Engineer: The target is a helix-turn-helix transcriptional regulator from Companilactobacillus futsaii.

Target sequence: MCENNKLEIAVKIFKIREKLGWTRSKLAQEANVLESTVVEIESGNNINIETLSKLATAMGKKVTINIE

Starting nanobody, numbered sequentially along the chain: QVQLVESGGGVVQPGRSLRLSCAASGSTSRIYSMGWYRQAPGKQRELVASISSSGGETNYADSVKGRFTISRDNSKNTMYLQMNSLKPEDTAVYYCYADNVRFDDDGDLTVTLYWGQGTQVTVSS

The two are predicted to dock like this:
């Protein structure tokens, strides 16, 4: 379950990046993160909310935060 | 969607140990990470420790490294904080926290934060 959630996030990021035609280096540049960070996230590792938000924003996606 | 219930707080002498528990219930399948924050009177809430849903990635505040250990039991949907070598500066209300992370079909990111009601830890000097 926990491992599946990391893989789901990784696959989503990979697919969005590929649809844009971007390399991992291009995504890293646009998100102001290291290329190694993009590699790790697309491999299902070292995922954190701040980095996910930067990647989503860089790829032109909305980020919504709910507090319940 | 998600309810978090803390337990295990109390009053202890310096140098003693406590173990906090946080039980998660409800729609827990999308929880990405859980953790503990604490807030002492008149101070800002600070991160104490966090753990990924898989249990493989942990983070600790510098002030608790080597003394506190975060863990989880996925079969019980419960997270634990083992607090050893307690100091008066550890006195605070400890809050359990969880996040839910979701990408929709359009690729938009939604993060939902859940908080427990808190449990008091008091270390008398």
């Amino acid at each position: 379950m926990c491992e599946n959630n990391k893989l789901e996030i990784a696959v989503k990021i990979f697919k969005i990046r590929e649809k844009l035609g971007w390399t991992r280096s291009k995504l890293a540049q646009e998100a102001n993160v290291l290329e190694s960070t993009v590699v790790e996230i697309e491999s299902g590792n070292n995922i954190n909310i701040e980095t996910l938000s930067k990647l989503a924003t860089a790829m032109g996606k909305k980020v919504t935060i709910n507090i319940e | 969607q998600v309810q978090l219930v803390e337990s295990g707080g109390g009053v202890v002498q310096p140098g003693r140990s406590l173990r906090l528990s946080c039980a998660a219930s409800g729609s827990t399948s999308r929880i990405y990470s859980m953790g503990w924050y604490r807030q002492a009177p008149g101070k800002q809430r600070e991160l104490v420790a966090s753990i990924s849903s898989s249990g493989g990635e942990t983070n600790y505040a510098d002030s608790v490294k080597g003394r506190f250990t975060i863990s989880r039991d996925n079969s019980k949907n419960t997270m634990y904080l083992q607090m050893n070598s307690l100091k008066p500066e550890d006195t605070a209300v400890y809050y359990c926290y969880a996040d839910n992370v979701r990408f929709d079909d359009d690729g938009d990111l939604t993060v939902t934060l859940y908080w427990g009601q808190g449990t008091q830890v008091t270390v008398s000097s």

Analyst: All structures and binding effects here are computed, and it would take experiments to confirm them.

Engineer: What happens with aspartate in place of the binder's Ser54, in CDR2?

Analyst: The serine only grazes the target's Glu3 and Lys6. Predicted binding is about the same, so the starting design remains the reference, the best so far. Asp54 forms a salt bridge with Lys6, but an exposed charge pair may gain little over contact with water.

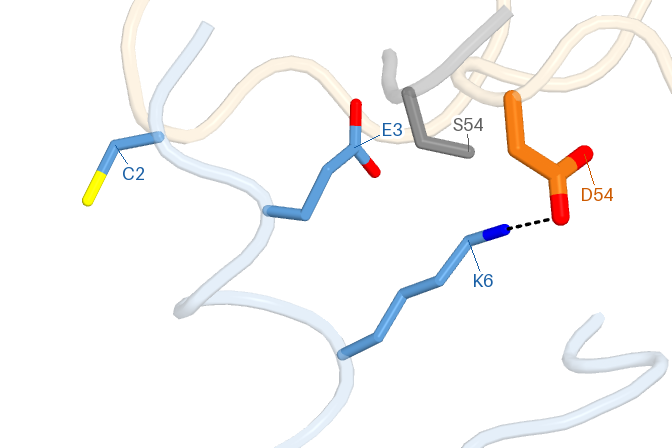
Aspartate in place of Ser54 near the target's Cys2, Glu3 and Lys6, with the old side chain gray, the new one orange and target residues blue. The close-ups each come from a single predicted structure, whose polar contacts are dashed; the discussion ignores those that don't recur across predictions.

Engineer: And glycine in place of Leu109, in CDR3?

Analyst: The leucine rests against the target's Leu52, Ser53, Ala56 and Val63, while its backbone hydrogen-bonds to Lys62 and Thr64. The variant is predicted to bind worse and is dropped. It has no reliable pose, but glycine probably leaves that largely hydrophobic patch uncovered and loosens the paired backbone.

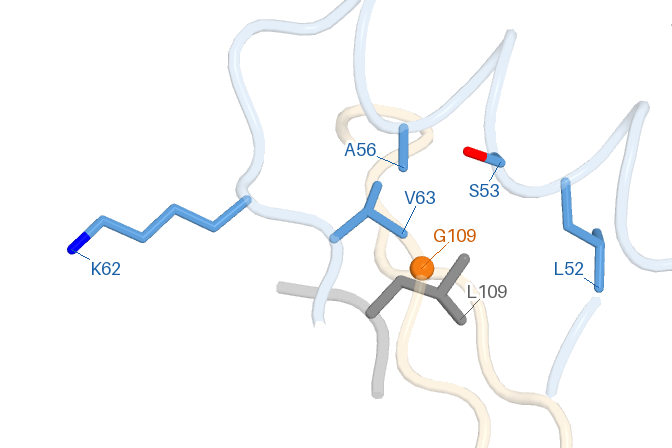
Glycine in place of Leu109, overlaid on the earlier pose, with the target's Leu52, Ala56 and Val63.

Engineer: What about alanine in place of Thr112 together with aspartate in place of Tyr114?

Analyst: Both CDR3 residues touch the target's Glu68, and Thr112 also meets Asn66. The modelled interaction gets weaker, so neither is kept. The pose is uncertain. Lost packing or repulsion between Asp114 and Glu68 could be responsible, and this trial cannot separate them.

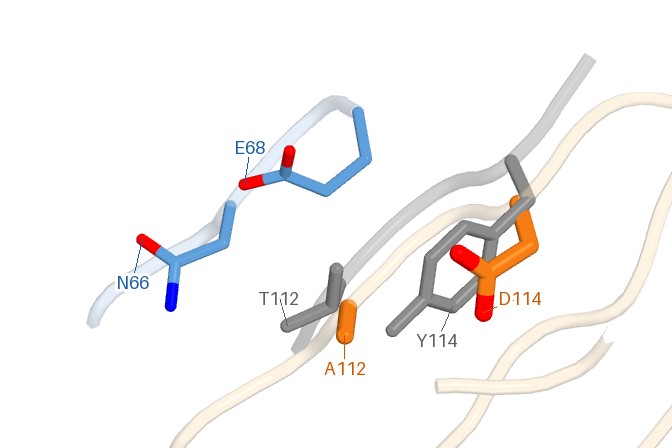
Alanine in place of Thr112 and aspartate in place of Tyr114, by the target's Asn66 and Glu68.

Engineer: Suppose CDR3 has serine in place of Gly107 and asparagine in place of Asp108.

Analyst: Gly107 brushes the target's Ile16 and Lys61. Asp108 lies against Lys62 and hydrogen-bonds to its backbone. Predicted binding hardly changes, and the reference stands. Asn108 preserves those contacts, while Ser107 meets Ile16 and Lys61 and hydrogen-bonds to the target's Lys12. The binder's Phe103 reaches Ile16, but Asp105 loses its salt bridge to Lys12, so gains and losses may cancel.

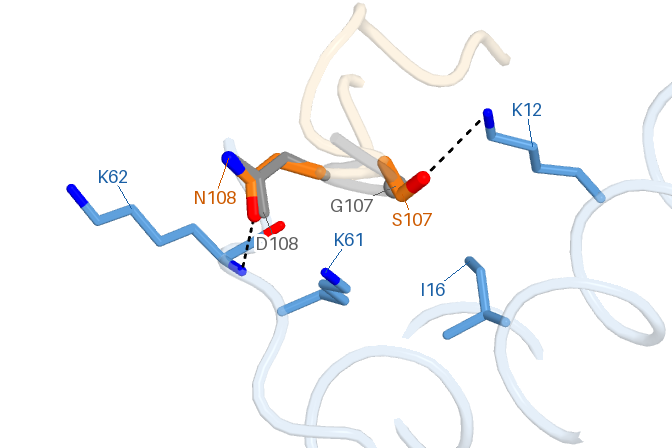
Serine in place of Gly107 and asparagine in place of Asp108, with the target's Lys12, Ile16, Lys61 and Lys62.

Engineer: How does threonine fare in place of the binder's Ser53?

Analyst: This CDR2 serine makes only glancing contact with the target's Cys2. The modelled interaction stays level, and the substitution is not kept. Threonine's contact is just as faint, so its extra methyl apparently finds little to cover.

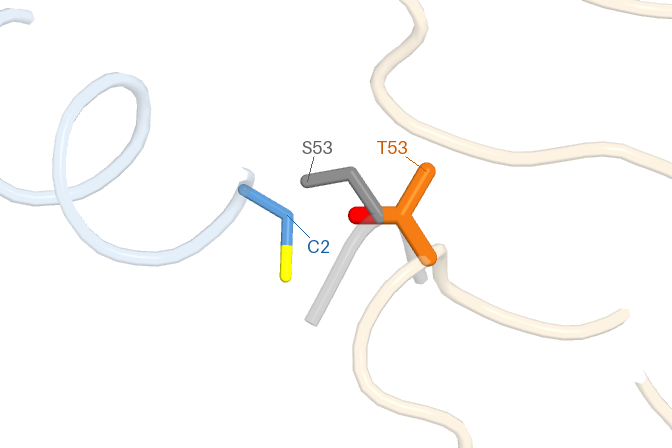
Threonine in place of Ser53 near the target's Cys2.

Engineer: What about isoleucine in place of Tyr97 and leucine in place of Phe103?

Analyst: In CDR3, Tyr97 has no persistent target contact, while Phe103 lies on the target's helix at Ile9, Lys12 and Ile13. The pair is predicted to bind about as well as the reference, which stays. Ile97 makes no lasting contact either. Leu103 still covers Lys12 and Ile13 and adds a backbone hydrogen bond to Lys12, though both it and the binder's Val101 lose Ile9. A smaller hydrophobic group seems tolerable here.

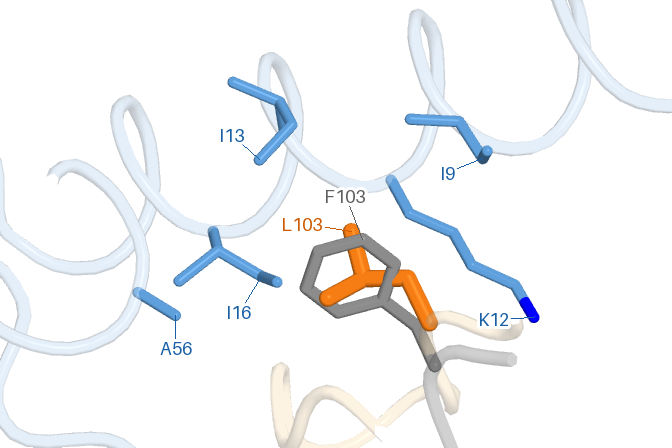
Leucine in place of Phe103 among the target's Ile9, Lys12, Ile13 and Ile16.

Engineer: And leucine in place of Ser29, in CDR1?

Analyst: The serine skims the target's Met1. Predicted binding is essentially unchanged, so the serine stays. Leucine makes no lasting contact, probably because the target's chain end offers no firm hydrophobic site.

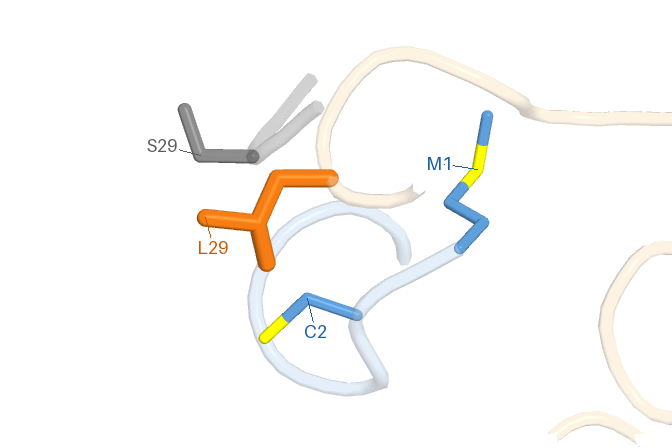
Leucine in place of Ser29 near the target's Met1 and Cys2.

Engineer: What does lysine do in place of Thr112?

Analyst: The threonine sits against the target's Asn66 and Glu68. The modelled interaction is much the same, and lysine is not adopted. It only brushes Asn66 and forms no salt bridge with Glu68. Elsewhere, the binder's Tyr32 gains contact with Lys6 and Val111 with Ile65, while Asp105 loses its bridge to Lys12. Threonine's own packing appears dispensable.

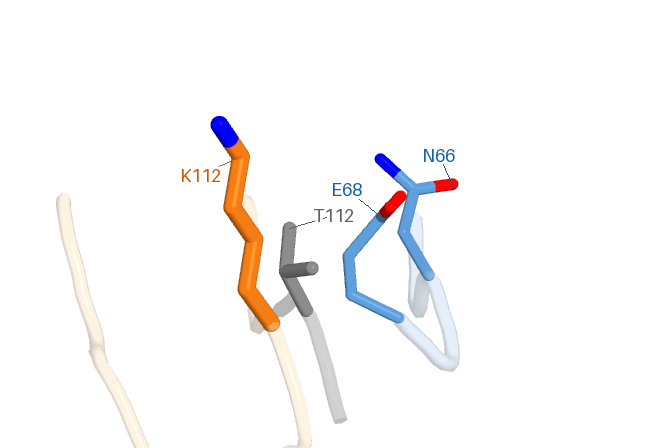
Lysine in place of Thr112 beside the target's Asn66 and Glu68.

Engineer: And leucine in place of Asp108?

Analyst: The aspartate touches the target's Lys62 and hydrogen-bonds to its backbone. This variant is predicted to bind worse and is set aside. No dependable pose emerges, but leucine's side chain cannot make that bond. Asparagine preserved it in the earlier pair, suggesting that hydrogen bonding matters more here than charge.

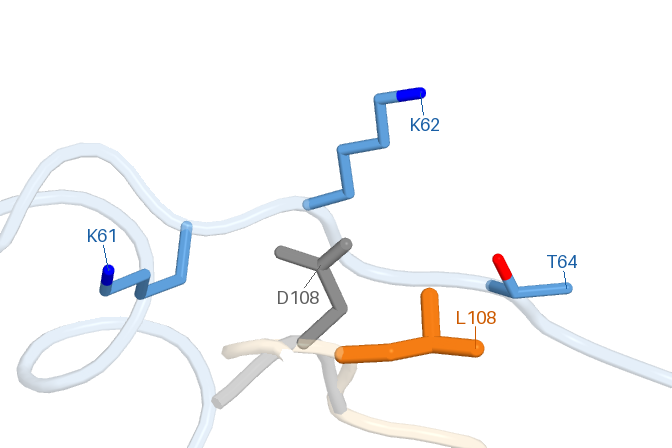
Leucine in place of Asp108, with the target's Lys61, Lys62 and Thr64.

Engineer: What about aspartate in place of Gly107?

Analyst: The glycine has only faint contact with the target's Ile16 and Lys61. The modelled interaction gets stronger, and this becomes the reference. Asp107 settles against both and takes over the Lys12 salt bridge from the binder's Asp105, while Leu109 loses contact with the target's Ser53. Serine made similar packing contacts without a gain in its paired trial, so a well-placed negative charge among these lysines is the likely advantage.

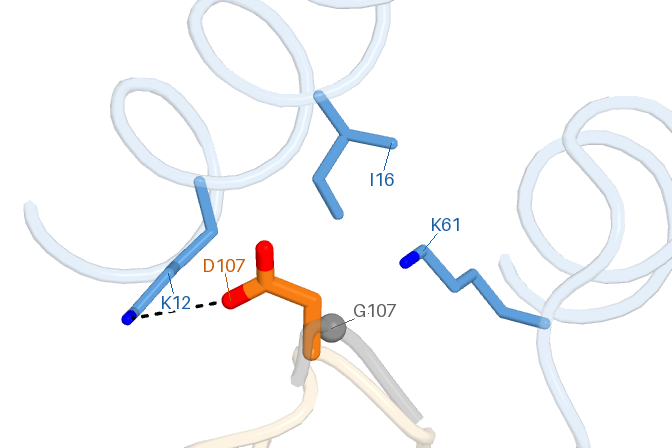
Aspartate in place of Gly107, with the target's Lys12, Ile16 and Lys61.

Engineer: On that reference, how does alanine fare in place of Ser29?

Analyst: Here the serine grazes the target's Cys2. Predicted binding holds steady, and the reference is retained. Alanine has no persistent contact, so the hydroxyl seems to contribute little.

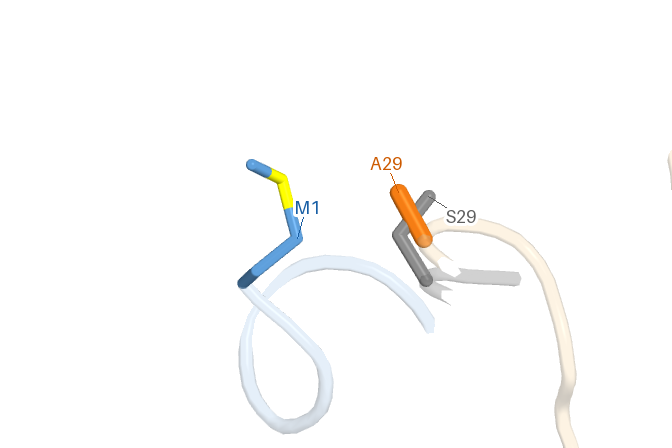
Alanine in place of Ser29 near the target's Met1.

Engineer: What about aspartate in place of Ser54 combined with isoleucine in place of Val111?

Analyst: Ser54 brushes the target's Met1 and Lys6. Val111, in CDR3, touches Ile49 and pairs its backbone with Thr64 and Asn66. The combination is predicted to bind better, and both substitutions enter the reference. Asp54 lies against Lys6 and forms a salt bridge. Ile111 keeps valine's contacts, though the binder's Leu113 loses Ile65. Isoleucine suits a strand and may fill the space better. Asp54 alone was neutral on the starting design, but isoleucine has no trial of its own, so the credit remains uncertain.

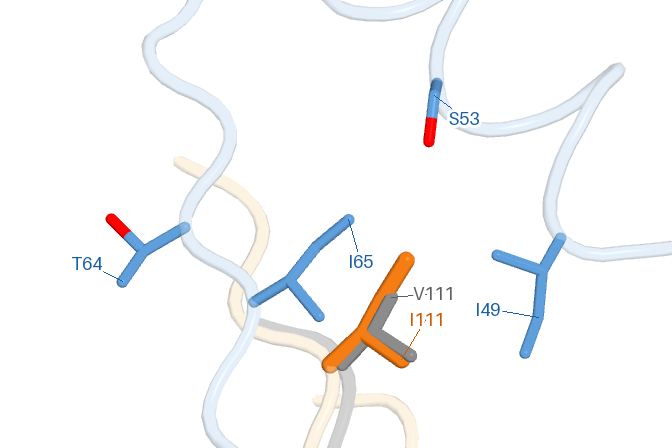
Isoleucine in place of Val111, with the target's Ile49, Ser53, Thr64 and Ile65.

Engineer: And histidine in place of the binder's Ser53 with isoleucine in place of Phe103?

Analyst: The serine skims the target's Cys2 and Asn5, and the ring now covers Ile9, Lys12, Ile13 and Ile16. The modelled interaction gets much weaker, so both are discarded. His53 meets Cys2. Ile103 retains Ile9 and Lys12, with a backbone hydrogen bond to the latter, but misses Ile13 and Ile16. The binder's Asp107 loses its Lys12 bridge, and Asp54 its packing against Lys6. Poorer coverage of the helix is a plausible cause, though histidine may share the blame.

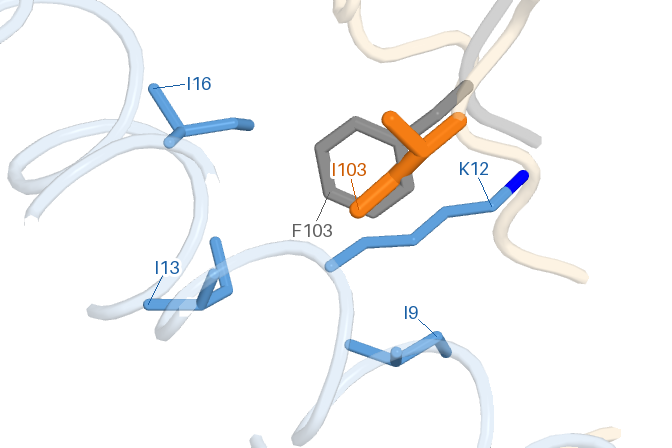
Isoleucine in place of Phe103 among the target's Ile9, Lys12, Ile13 and Ile16.

Engineer: What about methionine in place of Thr28 and leucine in place of Thr110?

Analyst: Thr28, in CDR1, has no lasting target contact, and Thr110, in CDR3, lightly touches the target's Thr64 and Asn66. Predicted binding is comparable, and neither is carried forward. Met28 finds no partner. Leu110 rests on Thr64, and the binder's Ile111 and Leu113 both reach Ile65. These added contacts bring no evident benefit.

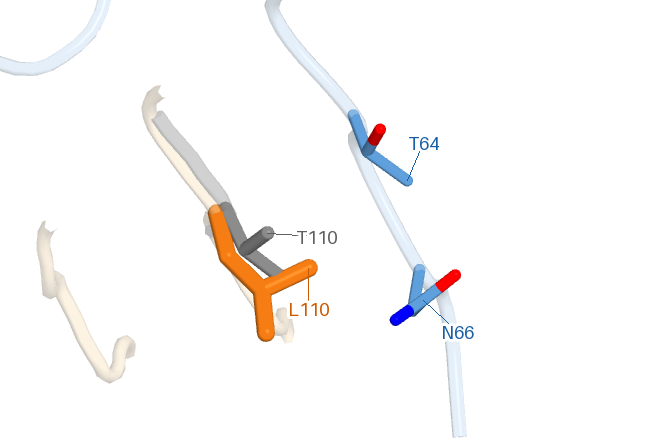
Leucine in place of Thr110 beside the target's Thr64 and Asn66.

Engineer: Suppose we have leucine in place of Phe103 and threonine in place of Asp108.

Analyst: Phe103 spans the target's helix from Ile9 to Ile16, and Asp108 hydrogen-bonds to the Lys62 backbone. The variant is predicted to bind far worse and is dropped. Its pose is unreliable. Leu103 was tolerated earlier, which casts suspicion on the short, branched threonine, but the reference has changed since then and either substitution could contribute.

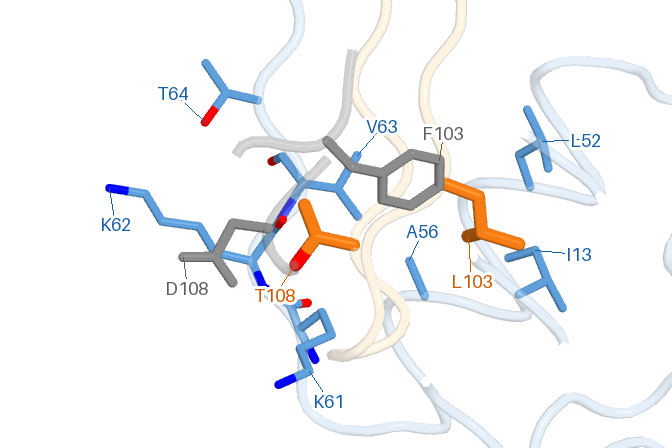
Leucine in place of Phe103 and threonine in place of Asp108, overlaid on the earlier pose, with target residues including Ile13, Leu52 and Lys62.

Engineer: And glutamate alone in place of Phe103?

Analyst: The ring lies across the target's Ile9, Lys12, Ile13 and Ile16. The modelled interaction gets far weaker, so phenylalanine stays. There is no trustworthy pose to inspect, but putting a charge against those isoleucines is probably costly, even with Lys12 nearby.

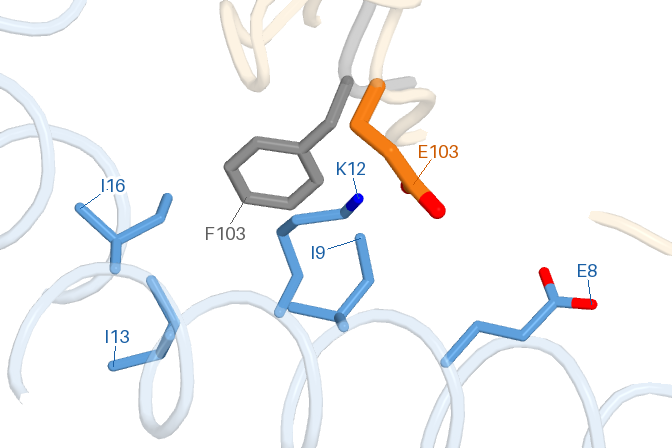
Glutamate in place of Phe103, with the target's Glu8, Ile9, Lys12, Ile13 and Ile16.

Engineer: How does alanine in place of Ser29 fare on the current reference?

Analyst: The serine now brushes the target's Met1 and Asn5. Predicted binding again stays about the same, and the substitution is left out. Alanine makes no steady contact, as befits a position at the interface's fringe.

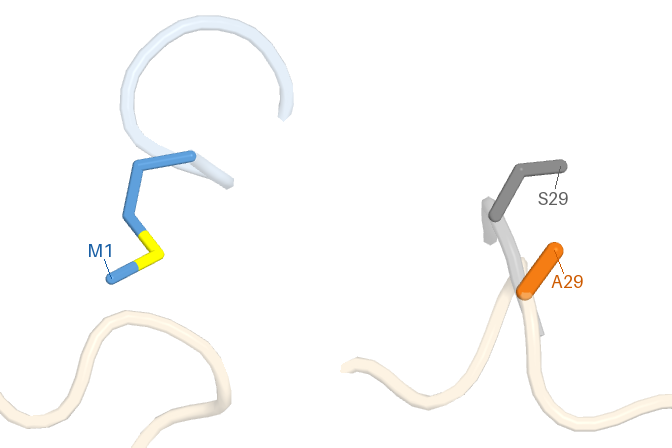
Alanine in place of Ser29 beside the target's Met1.

Engineer: What about lysine in place of Leu113, in CDR3?

Analyst: In this reference, the leucine holds the target's Asn66 and Glu68 through backbone hydrogen bonds. The variant is predicted to bind better and becomes the reference. Lys113 keeps those bonds and lies against Ile67. The binder's Tyr32 and Ile111 gain the target's Leu52 as Leu109 loses it, and the binder's Ser52 meets Lys6. Tyr32 gives up Lys6 and its hydrogen bond to the Ile47 backbone. This repacking may help, as might positive charge near the target's acidic end, though no new salt bridge appears.

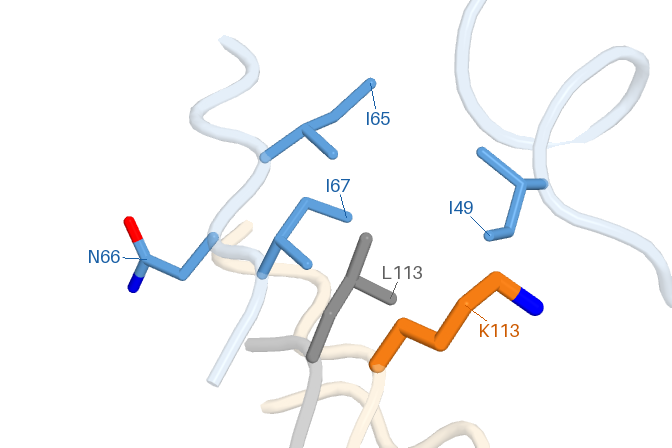
Lysine in place of Leu113, with the target's Ile49, Ile65, Asn66 and Ile67.

Engineer: And alanine in place of Asn100 with arginine in place of Lys113?

Analyst: Asn100, in CDR3, has no persistent target contact. Lys113 touches the target's Ile67 and pairs its backbone with Asn66 and Glu68. The modelled interaction gets stronger, and both are kept. Ala100 makes no steady contact either. Arg113 keeps the backbone pairing but loses Ile67, and the binder's Trp115 loses a backbone hydrogen bond with Glu68. The contacts do not explain the gain, and neither substitution can be credited alone.

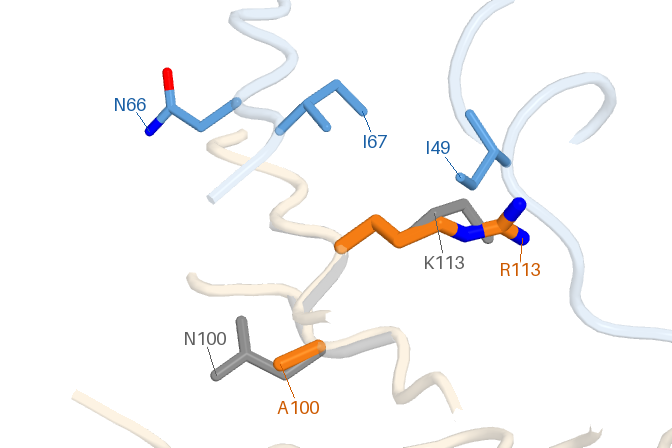
Arginine in place of Lys113 and alanine in place of Asn100, with the target's Ile49, Asn66 and Ile67.

Engineer: Which design comes out best overall?

Analyst: That one, carrying Asp54, Ala100, Asp107, Ile111 and Arg113. It is predicted to bind far better than the starting nanobody, with a confidently modelled interface.

Its sequence: QVQLVESGGGVVQPGRSLRLSCAASGSTSRIYSMGWYRQAPGKQRELVASISSDGGETNYADSVKGRFTISRDNSKNTMYLQMNSLKPEDTAVYYCYADAVRFDDDDDLTITRYWGQGTQVTVSS

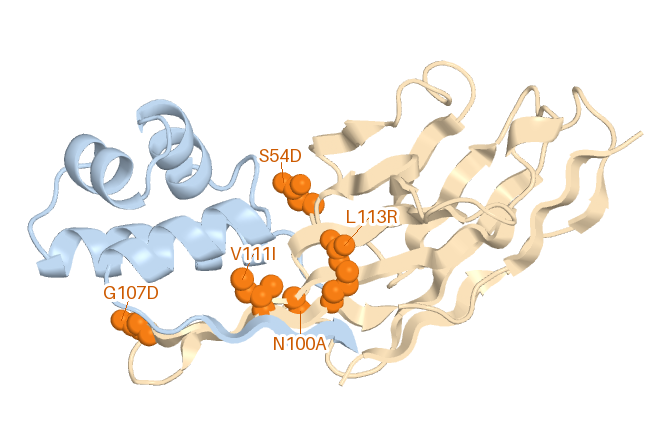
The final complex, with the target pale blue, the binder pale orange and side chains that differ from the start as orange spheres.

Engineer: What does this target want from a binder?

Analyst: The predictions favor a CDR3 that pairs its backbone with the target's Lys62, Thr64, Asn66 and Glu68 through binder positions 109, 111 and 113, while hydrophobic side chains cover the neighboring helices. That means leucine at 109 by the target's Ala56, isoleucine or valine at 111 by Ile49, and phenylalanine at 103 across Ile9, Ile13 and Ile16. The binder's Tyr32 and Val101 add coverage of Ile9 and Leu52.

Around this core, they favor aspartate at 107, which reaches the target's Lys12 and Lys19 in the final model, and aspartate or perhaps asparagine at 108 for the Lys62 backbone. Position 113 does well with a long, basic side chain. The binder's Asp54 and Glu57 pair with Lys6, although Asp54 alone brings no predicted gain.

They argue against glycine at 109, glutamate at 103 and leucine at 108. Isoleucine at 103, threonine at 108 and aspartate at 114 are suspect, but appear only in pairs. Changes at fringe positions such as 28 and 29 make little predicted difference.